Nanobody variants against the phosphate uptake regulator PhoU

The target is the phosphate uptake regulator PhoU from Corynebacterium: MRTAYRDTLNNFANDIVELSDTVHQVMDLASQALLAQPEAAQEPAAQAVARTEDLNLIRERSEARAFELLALEGPVASELRQVVSSIYIVEDFTRMAALATHIATAVLRRSPERVVPESVTPDFARLAELVDDMAQQTNAILKDPAGGIDTAINDDDDAVDKLNATLLALTTADDWAHGSRAAVDVAMLARYYERYADHCVNVCARIVFLATGKLPEGFLSSQFNID

The starting nanobody, numbered sequentially along its chain, is: EVQLVESGGGLVQPGGSLRLSCAASGFTFSSQFMSWVRQAPGKGLEWIGRIWSIGVATYNPSLKSLVTISRDNSKNTLYLQMNSLRAEDTATYYCATGVFEETGKPMDYWGQGTTVTVSS

Predicted structure:
Amino acid sequence: MRTAYRDTLNNFANDIVELSDTVHQVMDLASQALLAQPEAAQEPAAQAVARTEDLNLIRERSEARAFELLALEGPVASELRQVVSSIYIVEDFTRMAALATHIATAVLRRSPERVVPESVTPDFARLAELVDDMAQQTNAILKDPAGGIDTAINDDDDAVDKLNATLLALTTADDWAHGSRAAVDVAMLARYYERYADHCVNVCARIVFLATGKLPEGFLSSQFNID
Amino acid sequence: EVQLVESGGGLVQPGGSLRLSCAASGFTFSSQFMSWVRQAPGKGLEWIGRIWSIGVATYNPSLKSLVTISRDNSKNTLYLQMNSLRAEDTATYYCATGVFEETGKPMDYWGQGTTVTVSS
């Protein structure tokens, strides 16, 4: 039924808000741990890991609702695209949660030592702030998907990409003074922020597509594995 | 209970400087990021910046030349240094944080604010 389909889609939207909020809270705790003084890093890192278990429950509920959309009588082609987008949205958030958890566990593994050298902590604070801004934009899109995607999220993603490239170049430079373990940690952590940001962009485009049936301007369908 | 109390506001002449303080209690201050936000009369909230536990700050790009955020973990105090103040910097200034030991909601706790007036 069209009414039952719409009600199920609205319930899925509410689950996605909770999933988005929880994933971004885990990421915020991970960043807080990474950017804490060594003696204060364990508590936020442990909380990020613990919050991931709450996230598993939200994810399972969201998956069940996505499959409920499939179970409604024979969705037409446009409804099928919405159901497929719903599945990819849940997968994107699942990947983002894993990336945030990897950051937190890196902090726990190195405790009580710093994960990244002091000389690059401003760069990671910048990455954390960019990702937090992208999370706020994701929340704005969830509240008003028909308003579309602002170019600001793409600007933030470009800034993350540029900073990741800069950090990678530093860790591979002949004059890197911090040893190979720190170089690997910096490169891996910068890559986790960059991948998290990429998933934010993908999620936002899929949320707009789920709500409107149209791809956002400037996005290619191959970029989101749609059609 | 989490408490944040701003102080140091007042009247200042254009081009002047002012240092605001935020006294924090009821949580482990040294493990939390802290934020400054302002609200000009009749305007919405404007984020100023955040300082992480490690002491690194990030700023609103439009304000970063005017402000410096610092903290003293031994005194549970957050600071906002403002320089070269202009009339448009007239606002109520708030400190804020989210306490990770609870539900984990960001910026759930705010002070009552301190008012800065920039006028000749």

Every structure and every change in binding described here comes from computation, and none has been measured.

We begin with Gln32→Tyr, in the nanobody's CDR1 loop, and predicted affinity is much higher. The glutamine only grazes the target's own Gln32. The tyrosine rests against target Gln32 and Glu43 and forms hydrogen bonds to Glu43 and Gln47. Elsewhere, binder Ser31 gains a hydrogen bond to the backbone of target Ala40, and binder Arg50 settles against target Glu129. A ring tipped with a hydroxyl probably suits this spot because it can both cover surface and reach polar partners. This variant becomes the baseline.

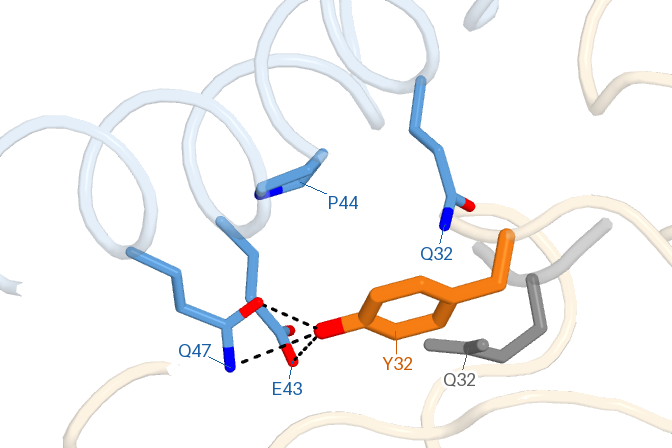
Gln32→Tyr, with the old side chain in gray, the new one in orange, and target Gln32, Glu43, Pro44 and Gln47 in blue. Dashes in these pictures mark polar contacts in a single prediction; the text counts only contacts that most of the models share.

Next door in CDR1, Phe33→Thr is predicted to impair binding severely. The phenylalanine lies against target Gln32 and also hydrogen-bonds to it through the backbone. With threonine, the nanobody cannot be placed on the target with any confidence. Threonine offers the same backbone groups, so the likely trouble is that its small, polar side chain fails to support the loop. We keep the phenylalanine.

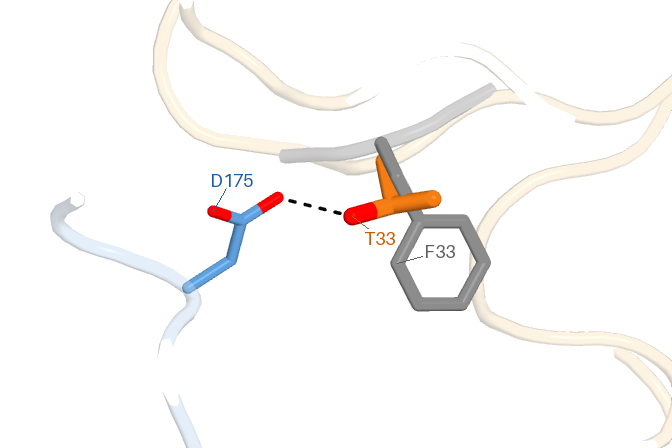
Phe33→Thr, with the old binder overlaid on the new pose and target Asp175 drawn.

With Gly98→Arg, in CDR3, the modelled interaction gets stronger. Glycine has no side chain and makes only a glancing contact with target Gln32, whereas arginine reaches target Asp28 and forms a salt bridge. The gain plausibly comes from putting a long, positively charged side chain within range of an acidic residue. Arg98 joins Tyr32 in the baseline.

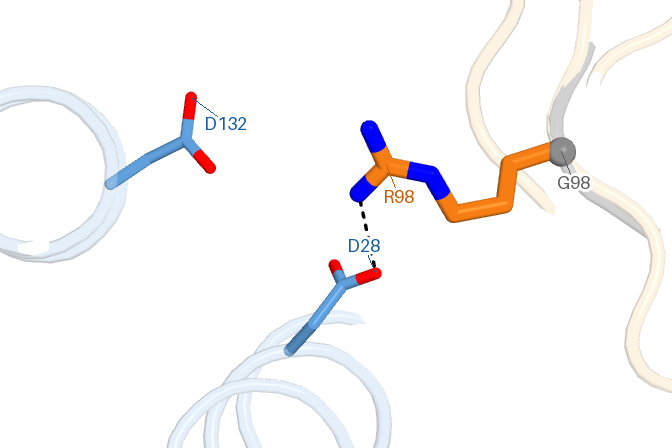
Gly98→Arg, shown with target Asp28 and Asp132.

Turning to CDR2, we try Ile54→Asp, and predicted binding is greatly reduced. The isoleucine nestles among target Leu35, Ala36, Gln37 and Arg114, with a hydrogen bond between its backbone and that of Leu35. The aspartate variant has no reliable placement. One might expect an acid to pair with target Arg114, but the cost of setting a charge against nonpolar Leu35 and Ala36 may matter more. The mutation is dropped.

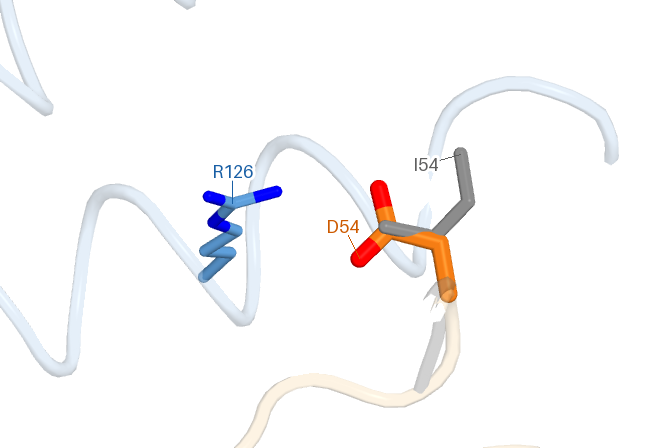
Ile54→Asp, with the old binder overlaid on the new pose and target Arg126 drawn.

In the same loop, Ser53→Tyr makes the modelled interaction much weaker. The serine sits against target Ala36, and once it is replaced the position of the nanobody becomes uncertain. A reasonable reading is that the loop approaches too closely here to leave room for an aromatic ring. The baseline keeps its serine.

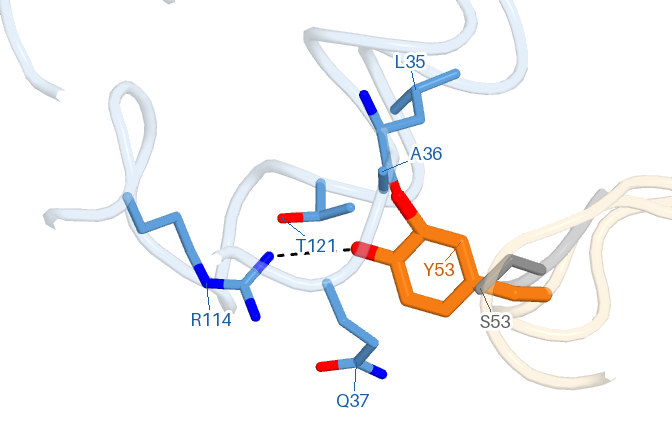
Ser53→Tyr, with the old binder overlaid on the new pose, alongside target Leu35, Ala36, Gln37, Arg114 and Thr121.

Back in CDR1, the next step is Tyr32→Ser, and predicted affinity is far lower. Serine merely brushes target Gln32, and the tyrosine's hydrogen bonds to target Glu43 and Gln47 are gone. The loss spreads along the loop: binder Thr28, Ser31 and Phe33 give up their hydrogen bonds to target Glu43, Ala40 and Gln32, respectively. A hydroxyl alone is apparently insufficient, and the ring seems both to carry it to its partners and to steady the neighbours. Tyr32 stays.

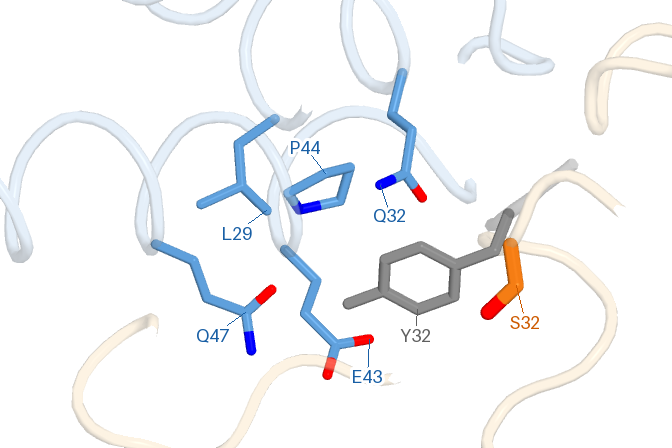
Tyr32→Ser, shown with target Leu29, Gln32, Glu43, Pro44 and Gln47.

Thr58→Tyr, in CDR2, is predicted to impair binding by a wide margin. The threonine touches target Ala125 and Glu129 and hydrogen-bonds to the glutamate, while the tyrosine finds no lasting contact. The nanobody also shifts, so that its Tyr32 no longer rests on target Glu43 and its Phe100 loses a backbone hydrogen bond to target Gln47. The ring is probably too large to lie against this helix without disturbing the other loops. We stay with threonine.

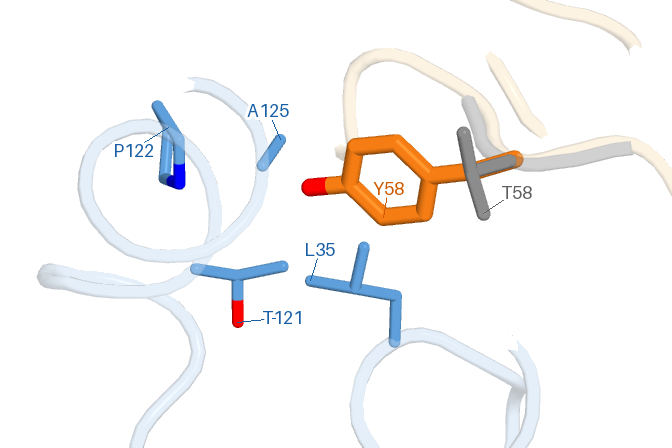
Thr58→Tyr, with the old binder overlaid on the new pose, alongside target Leu35, Thr121, Pro122 and Ala125.

Now take Trp52→Lys, also in CDR2: predicted binding is sharply reduced. The tryptophan spans two helical stretches of the target, touching Ser31, Gln32 and Leu35 on one and Ala128 on the other, and it hydrogen-bonds to target Glu129. No dependable complex emerges with lysine. Its charge might look attractive near the target's acids, but a thin, flexible chain presumably cannot replace that broad ring. The baseline is retained.

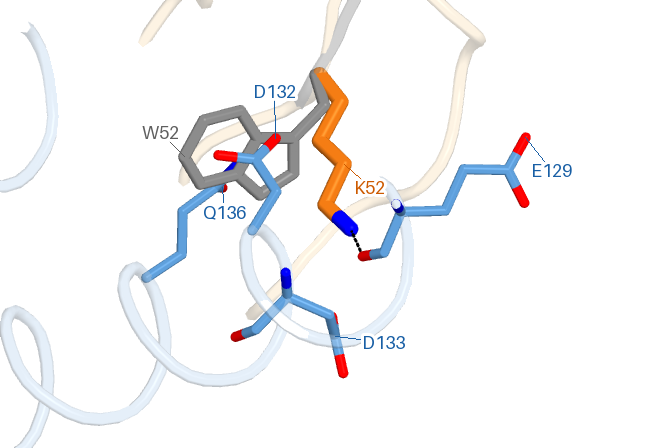
Trp52→Lys, with the old binder overlaid on the new pose, alongside target Glu129, Asp132, Asp133 and Gln136.

For Ile54→Leu, predicted affinity is much lower. Where isoleucine fits against target Leu35, Ala36, Gln37 and Arg114, leucine leaves the binding arrangement unresolved. The two side chains are equal in size and both nonpolar, but isoleucine branches closer to the backbone. Together with the aspartate result, this suggests that the site needs a particular shape as well as a nonpolar surface. Isoleucine remains.

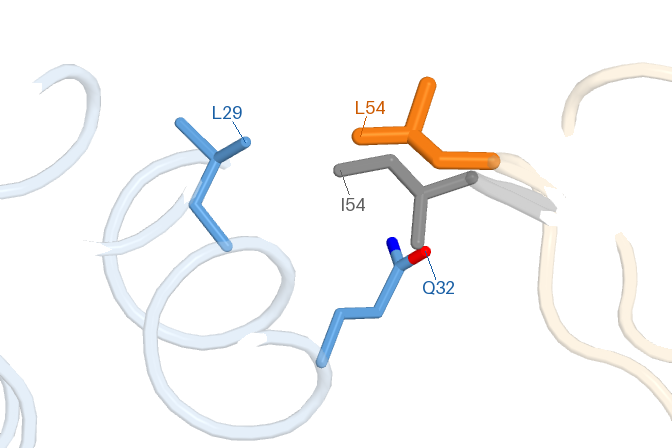
Ile54→Leu, with the old binder overlaid on the new pose and target Leu29 and Gln32 drawn.

With Ser31→Lys, in CDR1, the modelled interaction gets far weaker. The serine hydrogen-bonds to the backbone of target Ala40 and leans on target Pro44. Lysine instead forms a salt bridge with target Glu43, but binder Thr28 and Tyr32 lose their hydrogen bonds to that glutamate, and Tyr32 comes away from target Gln32. The new charge pair appears to displace a more valuable network, and we do not carry it forward.

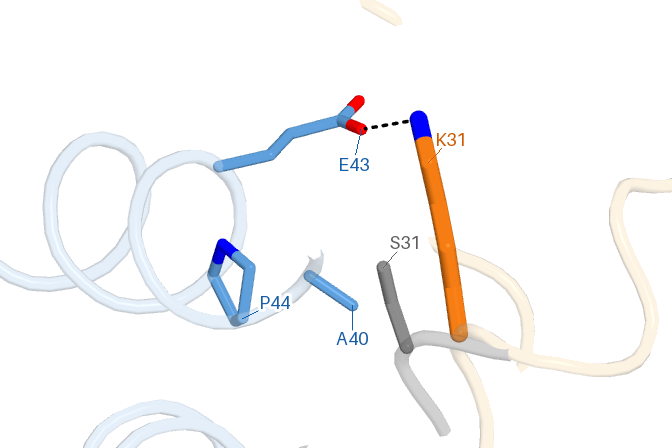
Ser31→Lys, shown with target Ala40, Glu43 and Pro44.

At the same position, Ser31→Arg lowers predicted affinity relative to the baseline, though less drastically. Arginine trades the serine's contacts for a place against target Glu43. Binder Thr28 and Tyr32 again lose their hydrogen bonds to Glu43, and Tyr32 also stops resting on it. Both long, basic side chains seem to compete for a partner that the loop already engages, so serine stays.

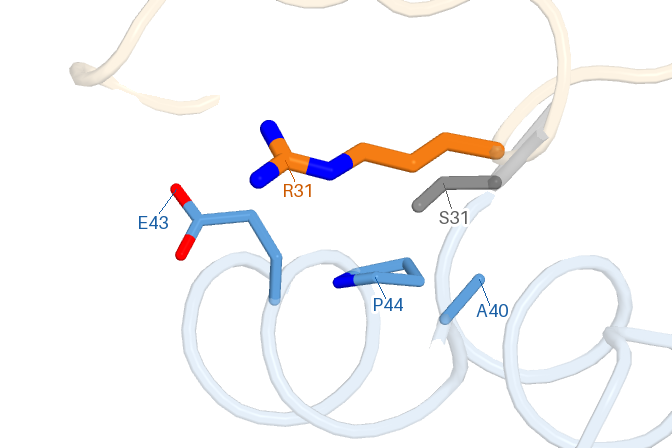
Ser31→Arg, shown with target Ala40, Glu43 and Pro44.

Further along CDR1 we try Phe33→Leu, and predicted binding is improved. Leucine keeps the backbone hydrogen bond to target Gln32 but gives up the phenylalanine's packing there. Around it, binder Tyr32 now meets target Pro44, binder Trp52 reaches target Ala125, and binder Ser53 hydrogen-bonds to the backbone of target Gln37. In exchange, binder Tyr32 and Phe100 lose contact with target Gln32 and Gln25, respectively, and binder Arg50 loses its salt bridge to target Glu129. These mixed changes do not clearly explain the gain. Perhaps leucine supplies nonpolar bulk that threonine lacks while letting the loops settle better than phenylalanine does. Leu33 enters the baseline.

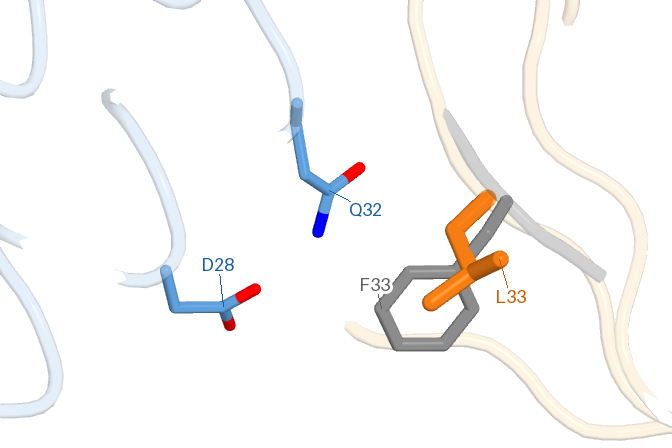
Phe33→Leu, shown with target Asp28 and Gln32.

On this baseline, Trp52→Asn in CDR2 is predicted to impair binding heavily. The tryptophan now covers target Ser31, Gln32, Leu35, Ala125 and Ala128, and with asparagine no convincing bound position is found. As with lysine, the likely cause is the loss of a large, flat surface across the helices. We keep Trp52.

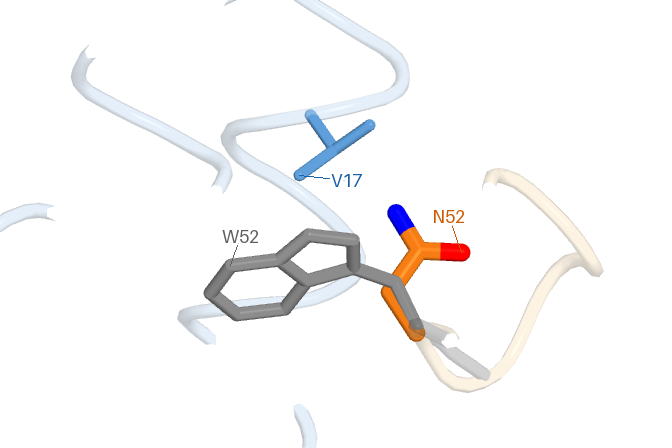
Trp52→Asn, with the old binder overlaid on the new pose and target Val17 drawn.

We then revisit Ile54→Leu with Leu33 in place, and the modelled interaction gets much weaker. Isoleucine contacts target Leu35 and Ala36 and pairs backbone to backbone with Leu35. Leucine instead lies against target Gln32 and makes a backbone hydrogen bond to it, with the nanobody in a different pose. The preference for isoleucine holds on both backgrounds, which again points to shape, and the baseline stands.

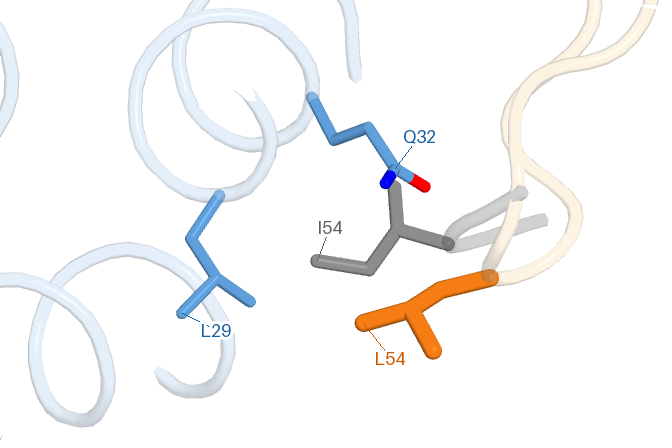
Ile54→Leu, with the old binder overlaid on the new pose, alongside target Leu29 and Gln32.

The best design overall carries Gln32→Tyr/Phe33→Leu/Gly98→Arg. Its interface is modelled with confidence, and its predicted affinity is much higher than that of the starting nanobody.

Its sequence is: EVQLVESGGGLVQPGGSLRLSCAASGFTFSSYLMSWVRQAPGKGLEWIGRIWSIGVATYNPSLKSLVTISRDNSKNTLYLQMNSLRAEDTATYYCATRVFEETGKPMDYWGQGTTVTVSS

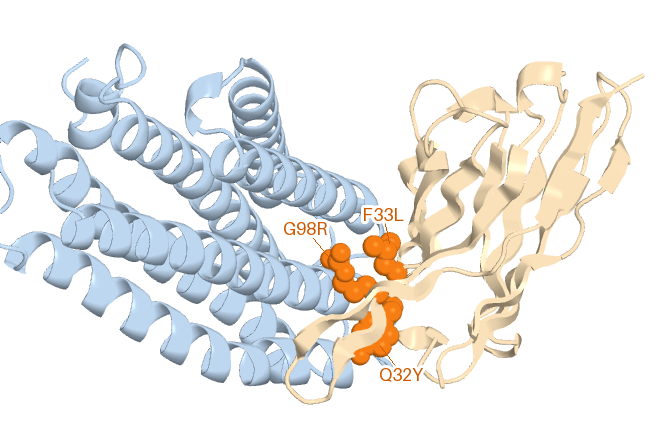
The whole final complex, with the target in pale blue, the binder in pale orange and the side chains that differ from the start as orange spheres.

So what does PhoU want from a binder? In CDR1, the predictions favor tyrosine at 32, reaching target Glu43 and Gln47, with a small serine at 31 and a medium-sized nonpolar leucine at 33. In CDR2, they favor tryptophan at 52 across the helices, serine at 53, isoleucine at 54 against target Leu35 and Ala36, and threonine over tyrosine at 58. In CDR3, they favor arginine at 98, paired with target Asp28. The final model also pairs binder Arg50 with target Asp132 and shows CDR3 backbone hydrogen bonds to target Gln47 and Arg51, although no step tests these directly.

The predictions argue against shrinking the aromatic residues at binder positions 32 and 52, putting threonine at 33, adding bulky rings at 53 or 58, and changing the charge or even the branching at 54. They also disfavor long, basic side chains at 31: added positive charge appears to help opposite target Asp28, but to hurt where it breaks up the hydrogen bonds around target Glu43.